Interviewer: The target is an archaeal NusB/RsmB/TIM44 domain-containing protein, possibly just one domain of it: MNDEDLVRILTNAGLAQFGDSLLNFAYSIALTETTGRPRGTKVQDKILADAAARAGLRKRLPRRVGRGDVANSLEALLGHVWLQKMITLEEIVSCLRLESPDHSKNFSILAEVALSKLRKQS

The starting design is a 69-residue minibinder: DFEELVIALLASANSEAIRKFDSRLRRFLERIIEDIDEDSEEEVNRKFLRFLRRVFRTYRKAAREIDSQ

Backbone model:
């Protein structure tokens, strides 16, 4: 996959909306597992934006984007790879239940897994 | 029905429950695609997103009810 195709994915609003719903599900499932208590929680934009930056997505975006756009890029990436059947919900949840107290680190690892799957499909 | 799968996830988020949930989401998406005679990507995306949001609200409601007991 070339850089232009990746940027088109990262800036796609429809993919980001889908990815938002998907990641809220996966995050809530992972928290339910790790805490032993039922959790239904949305992921904060700050967590996703920090994770996207750690995974190098921020530097592929236009220079004048805000934190919400940076968070959206990770959501769009995950939405795309799930729709393309490159990643399963189980794989996403696995990344998010890692024993790191830093949730942004877990999401950054997930973003790197998604990027790796895109390159292997080339 | 997704309510049963949601309850299973809340009771035990084991690999089987997660895989069944993933498979059911994908089957629902495929049915939406089949029901739309034309290739209307926007309509498919809108219906699937509406569905996902409804299922997540069901999950959150069930989680609150169980946690409050």
């Amino acid at each position: 996959m070339n850089d232009e195709d990746l940027v088109r994915i990262l800036t796609n609003a429809g993919l980001a909306q889908f990815g938002d719903s998907l990641l809220n599900f996966a995050y809530s499932i992972a928290l339910t597992e790790t805490t032993g208590r039922p959790r239904g929680t949305k992921v904060q934009d700050k967590i996703l934006a920090d994770a996207a930056a750690r995974a190098g997505l921020r530097k592929r975006l236009p220079r004048r984007v805000g934190r919400g756009d940076v968070a959206n890029s990770l959501e769009a990436l995950l939405g795309h790879v799930w729709l393309q059947k490159m990643i399963t919900l189980e794989e996403i949840v696995s990344c998010l239940r890692l024993e790191s107290p830093d949730h942004s680190k877990n999401f950054s690892i997930l973003a790197e897994v998604a990027l790796s799957k895109l390159r292997k499909q080339s | 029905d997704f309510e049963e799968l949601v309850i299973a996830l809340l009771a035990s988020a084991n690999s089987e429950a997660i895989r069944k949930f993933d498979s059911r989401l994908r089957r629902f998406l495929e049915r939406i695609i089949e029901d739309i005679d034309e290739d209307s990507e926007e309509e498919v995306n809108r219906k699937f997103l509406r569905f996902l949001r409804r299922v997540f609200r069901t999950y959150r409601k069930a989680a609150r009810e169980i946690d409050s007991q």

What is the site like?

Designer: It is mostly helical, with hydrophobic target residues F18, F25, I29, W82 and L89, charged K85 and E90, and a loop from R37 to K42. From here on, residues are the binder's unless called the target's. The structures and binding effects are plausible, but all are predictions, not measurements.

Interviewer: F21 in helix 2 touches target F25 and L89. Y59 in helix 3 lies against target F25, S28, I29 and G40, hydrogen-bonding to T32 and the R39 backbone. Are F21Y and Y59F a predicted improvement or a liability?

Designer: A large liability, with no reliable pose predicted. One hydroxyl enters a hydrophobic contact while another leaves its polar partners; either could be costly.

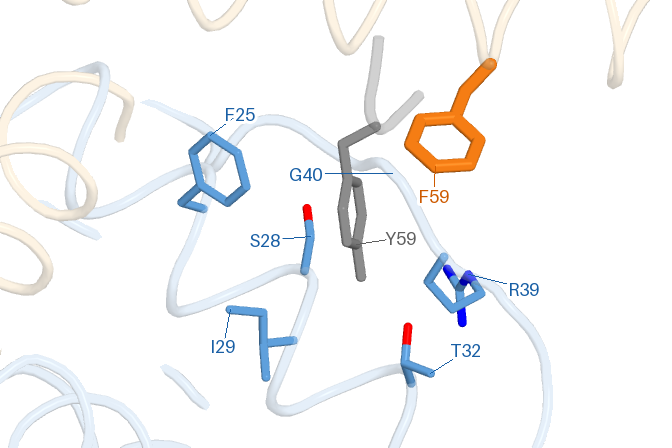
Y59F overlaid on the earlier pose near target F25, T32 and R39, with the old side chain gray, the new orange and target residues blue. These views use one predicted model apiece and draw its polar contacts as dashes; a bond that most other predictions lack is treated as absent in the text.

Interviewer: R19 pairs with target E90, D22 hydrogen-bonds to target W82, R53 grazes target Q17, and R60 bonds to the target G40 backbone. Should R19I, D22L, R53Q and R60Q go into affinity maturation?

Designer: No, predicted binding drops sharply. The pose shifts, and those polar links vanish along with S15's bond to target E90. They may help position the binder.

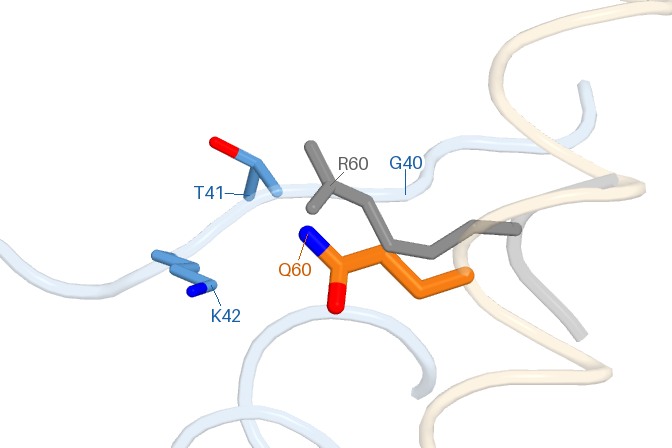
R60Q beside target G40, T41 and K42.

Interviewer: In helix 2, L29 brushes target W82 and L83, and E30 forms a salt bridge with target K85. L29V with E30R would impair recognition. True?

Designer: True, severely, in the prediction. V29 contacts target W82, but R30 puts a positive charge beside target K85, probably turning attraction into repulsion.

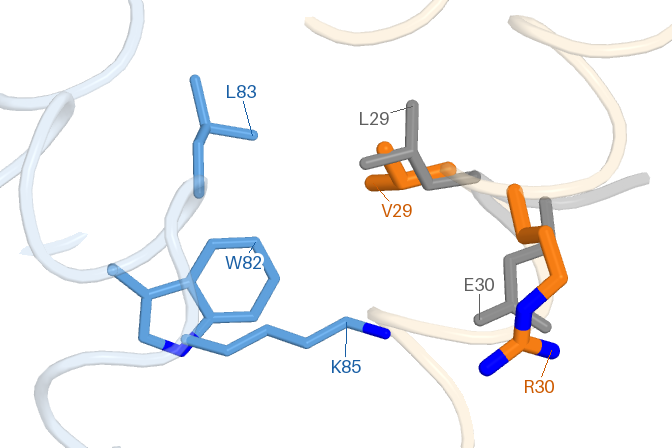
L29V and E30R near target W82, L83 and K85.

Interviewer: A11 in helix 1 has no stable contact; I66 in helix 3 rests on target P38. Are A11R and I66L expected to increase affinity?

Designer: Yes, an increase is expected, and this becomes the incumbent, the best design so far. L66 keeps target P38, R11 finds no partner, and A63 reaches target R39, while Y59 loses its bond to target T32. The contacts don't clearly explain the gain.

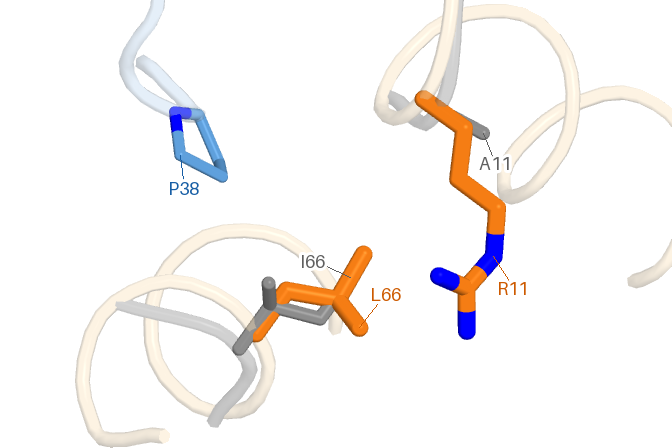
I66L and A11R, with target P38.

Interviewer: L29 only skims target L83, and F48 in helix 3 sits against target F18 and W82. Do L29Q and F48M help or hurt?

Designer: They improve predicted binding, and both are kept. Q29 hydrogen-bonds to the target L83 backbone, while M48 adds that residue to its contacts. A polar partner for the backbone and a more flexible hydrophobe may both contribute.

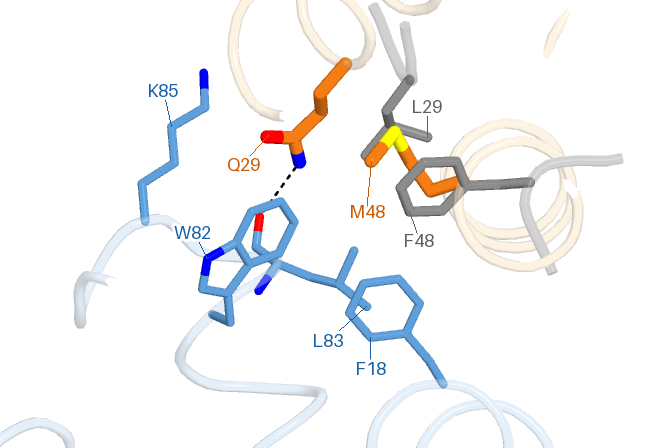
F48M and L29Q near target F18, W82 and L83.

Interviewer: L25 leans on target W82, and Y59 spans target F25, S28 and T32. Are L25I and Y59D worth adopting?

Designer: No, they seem to undermine binding badly, and the model finds no dependable pose. Aspartate probably cannot replace tyrosine's ring and reach, though isoleucine's branching could also matter.

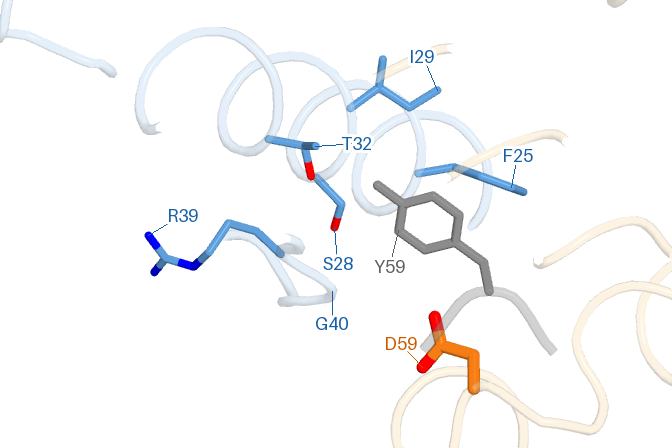
Y59D overlaid on the earlier pose near target F25, S28 and T32.

Interviewer: Loop residue A13 touches target I29 and E33; M48 touches target F18, W82 and L83. Would A13N with M48W impair recognition?

Designer: Yes, greatly, by prediction. N13 bonds to the target I29 backbone, but W48 loses target L83, and F21 loses target L89. Tryptophan may be too bulky here.

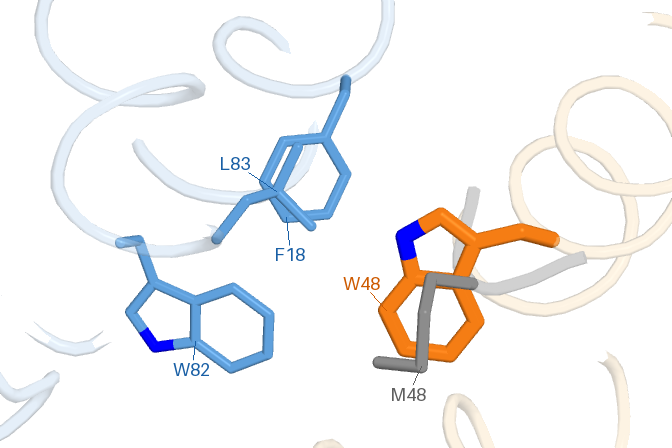
M48W near target F18, W82 and L83.

Interviewer: R19 pairs with target E90, V55 touches target F25, R60 bonds to target G40, and A63 meets target P38. Should R19E, V55I, R60K and A63G raise affinity?

Designer: No, a decrease is expected. I55 keeps its contact, but the salt bridge and hydrogen bond go, and G63 hardly reaches target P38. Glycine may also weaken the helix.

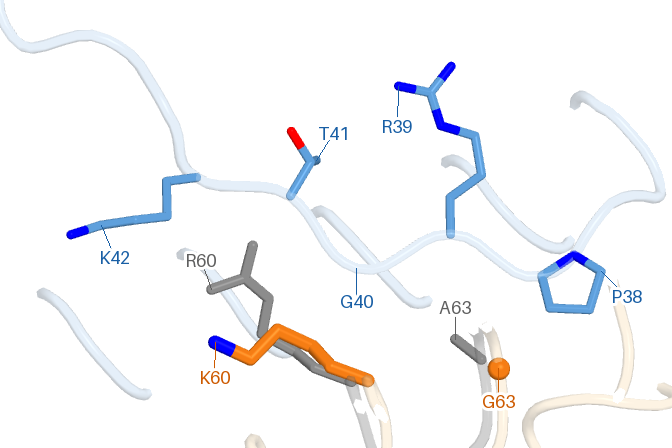
R60K and A63G along target P38 to K42.

Interviewer: L10 contacts target P38, and S15 hydrogen-bonds to target E90. Are L10Q and S15D an asset or a liability?

Designer: A predicted liability. Q10 only grazes the target loop. D15 gains a salt bridge with target R97 but sits beside the negative E90, which may cancel the benefit.

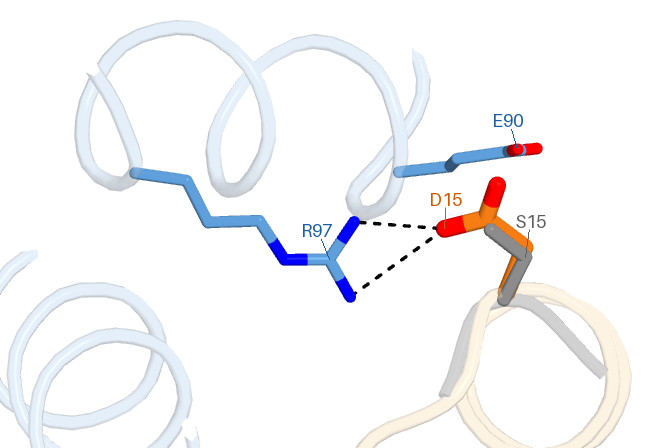
S15D with target E90 and R97.

Interviewer: In helix 3, L49 touches target Q17 and F18, and F56 touches target N24 and F25. Do L49R and F56L belong in affinity maturation?

Designer: No, predicted binding is far weaker. R49 bonds to target Q17 and L56 retains its neighbours, but L52 loses target F25 and R60 loses its hydrogen bond. The aromatic ring may help seat this helix.

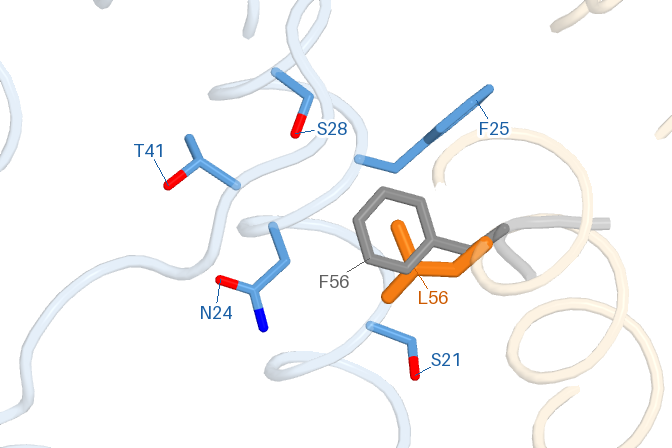
F56L near target S21, N24 and F25.

Interviewer: Q29 bonds to the target L83 backbone, and L52 contacts target F18, S21, L22 and F25. Q29E with L52I would impair recognition. True?

Designer: Not true; predicted recognition holds steady, and the incumbent stays. E29 trades its hydrogen bond for a salt bridge with target K85, while I52 loses target F25. Gains and losses may balance.

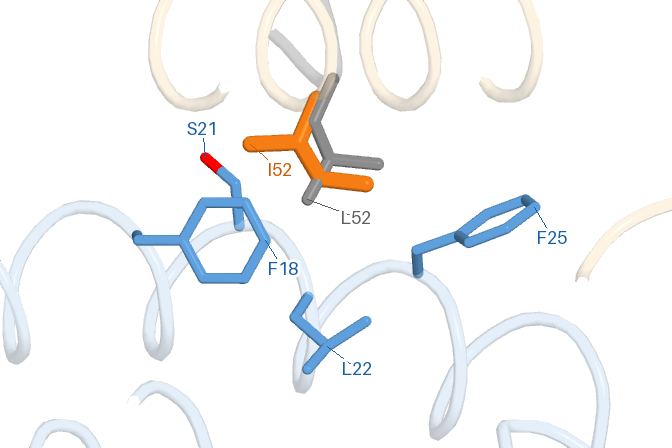
L52I near target F18, S21, L22 and F25.

Interviewer: D22 hydrogen-bonds to target W82 and the L89 backbone; E41 bonds to target Q84. Is higher affinity expected from D22L and E41R?

Designer: No, a large decrease is expected. L22 lies against target L89, E90 and V93, R41 has no lasting partner, and those bonds disappear. Both rounds with D22L fare poorly, suggesting this position needs a polar group, though neither isolates it.

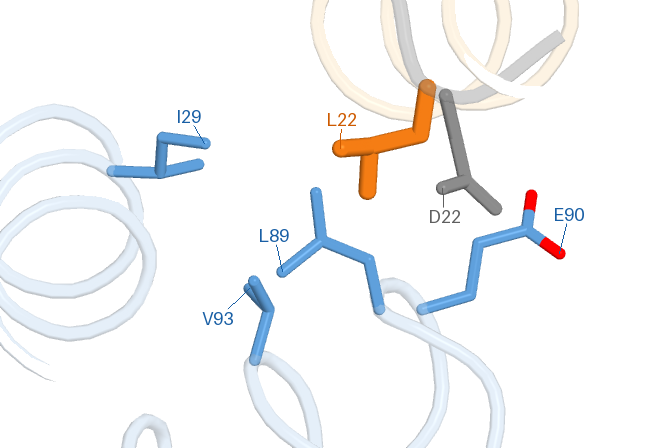
D22L near target L89, E90 and V93, with the old binder overlaid on the new pose.

Interviewer: F21 touches target F25 and L89, and R26 bonds to the target W82 and I87 backbones. L49 and L52 flank target F18. Do F21M, R26Q, L49A and L52M help or hurt?

Designer: They improve predicted binding, and all enter the incumbent. M21, A49 and M52 preserve their predecessors' contacts, while Q26 touches target W82 without the backbone bonds. L9 gains target F25, and F56 gains target T41 and K42. Flexible methionines may let the helices settle better, but no substitution can take sole credit.

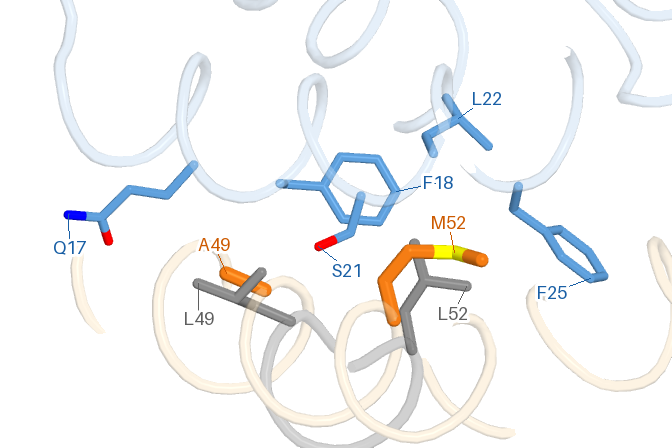
L52M and L49A near target Q17, F18 and F25.

Interviewer: M21 contacts target F25 and L89; M48, target F18, W82 and L83; A49, target Q17 and F18; and A63, target P38 and R39. Should M21I, M48R, A49G and A63E be taken forward?

Designer: No, they seem to weaken binding. I21 loses target L89, R48 loses target W82, and G49 makes little contact. E63 keeps its neighbours, but D67's salt bridge with target R37 breaks. Thinner hydrophobic packing is a plausible cause.

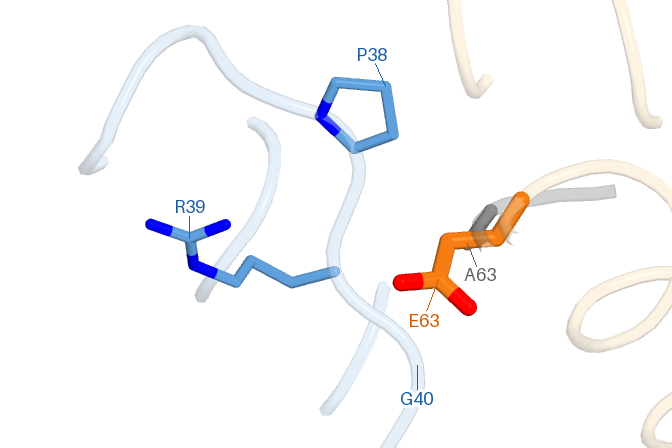
A63E beside target P38, R39 and G40.

Interviewer: D22 bonds to target W82 and touches L89. R60 bonds to target G40, near the positive K42. Would D22Q and R60Q impair recognition?

Designer: No, predicted recognition is about the same, so the incumbent stands. Both glutamines keep those hydrogen bonds, and Q22 adds one to the target L89 backbone. Bonding seems to matter more than charge here.

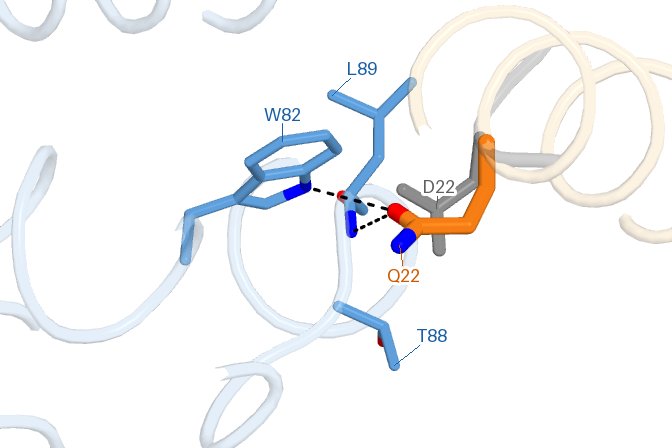
D22Q with target W82, T88 and L89.

Interviewer: A13 touches target E33, and its backbone bonds to target R97. Is A13R expected to increase affinity when paired with D22Q, again at target W82?

Designer: No change is expected, and neither is kept. R13 lies against target T32 and E33 without a salt bridge, and Q22 repeats its bonds. This loop position apparently has room for a long side chain.

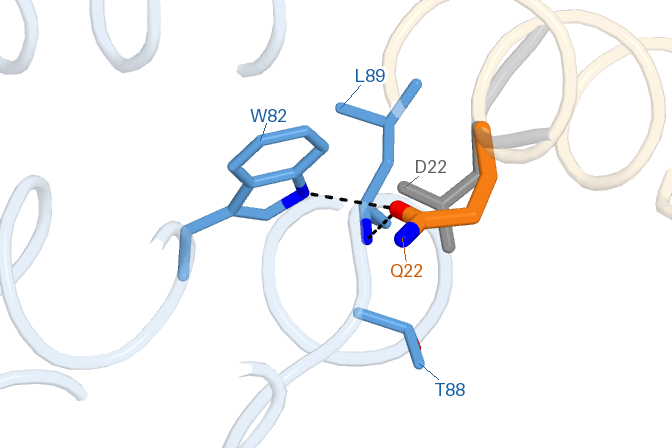
D22Q near target W82, T88 and L89.

Interviewer: L9 touches target F25 and I29, L25 touches target W82, E30 pairs with target K85, and M48 meets target F18, W82 and L83. Are L9E, L25F, E30M and M48V a gain or a liability?

Designer: A large predicted liability. F25 in the binder spreads its contacts, but E9 approaches the negative target E33, M30 forfeits the salt bridge, and V48 reaches only target F18. D22 also loses its bond to target W82. Several losses probably add up.

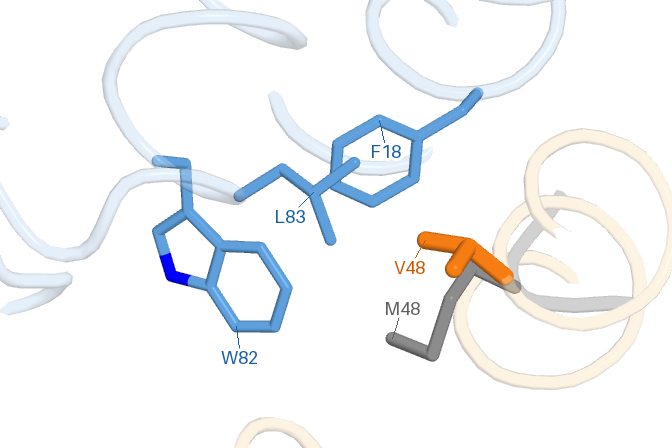
M48V near target F18, W82 and L83.

Interviewer: Loop residue E38 has no consistent contact, and R60 bonds to target G40. Should E38P and R60Q go into affinity maturation?

Designer: They're optional; predicted binding is unaffected, and the incumbent remains. P38 in the binder stays off the interface, and Q60 preserves the backbone bond, which probably explains the tie.

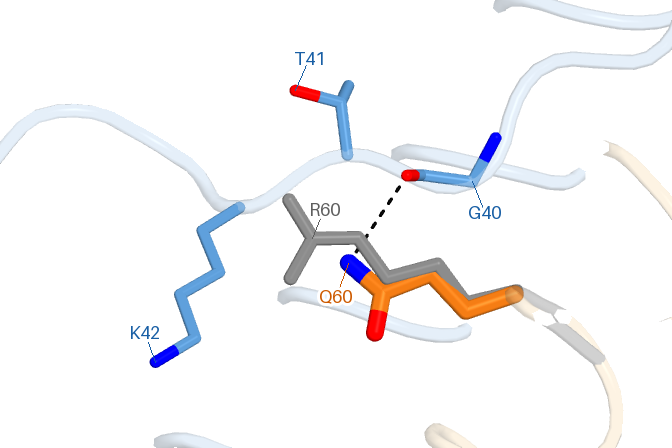
R60Q near target G40, T41 and K42.

Interviewer: Which design is best overall?

Designer: The one carrying A11R, F21M, R26Q, L29Q, F48M, L49A, L52M and I66L. It has a confident modelled interface and far better predicted binding than the start: DFEELVIALLRSANSEAIRKMDSRLQRFQERIIEDIDEDSEEEVNRKMARFMRRVFRTYRKAARELDSQ

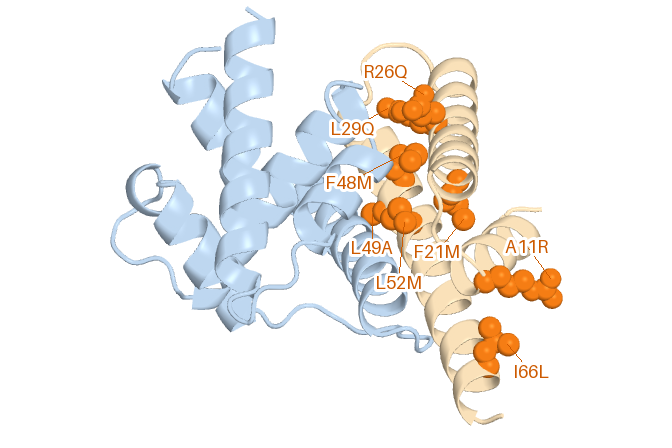
The final complex, with the target pale blue, the binder pale orange and changed side chains as orange spheres.

Interviewer: What does this target want from a binder?

Designer: The predictions favor flexible hydrophobes over target F18, F25, W82 and L89, with methionine at binder positions 21, 48 and 52. They favor keeping L9, L25, F56 and Y59, with A63 and L66 against target P38. Around that core, they favor S15 facing target E90, aspartate or glutamine at 22 for target W82, a polar residue at 29, E30 for target K85, and arginine or glutamine at 60 for target G40.

The poorer predictions argue against new like charges beside target K85, E90 or E33, leucine at 22, glycine in helix 3, replacing Y59, and bulky, short or charged replacements for M48. Because the substitutions come in groups, these individual preferences remain inferences.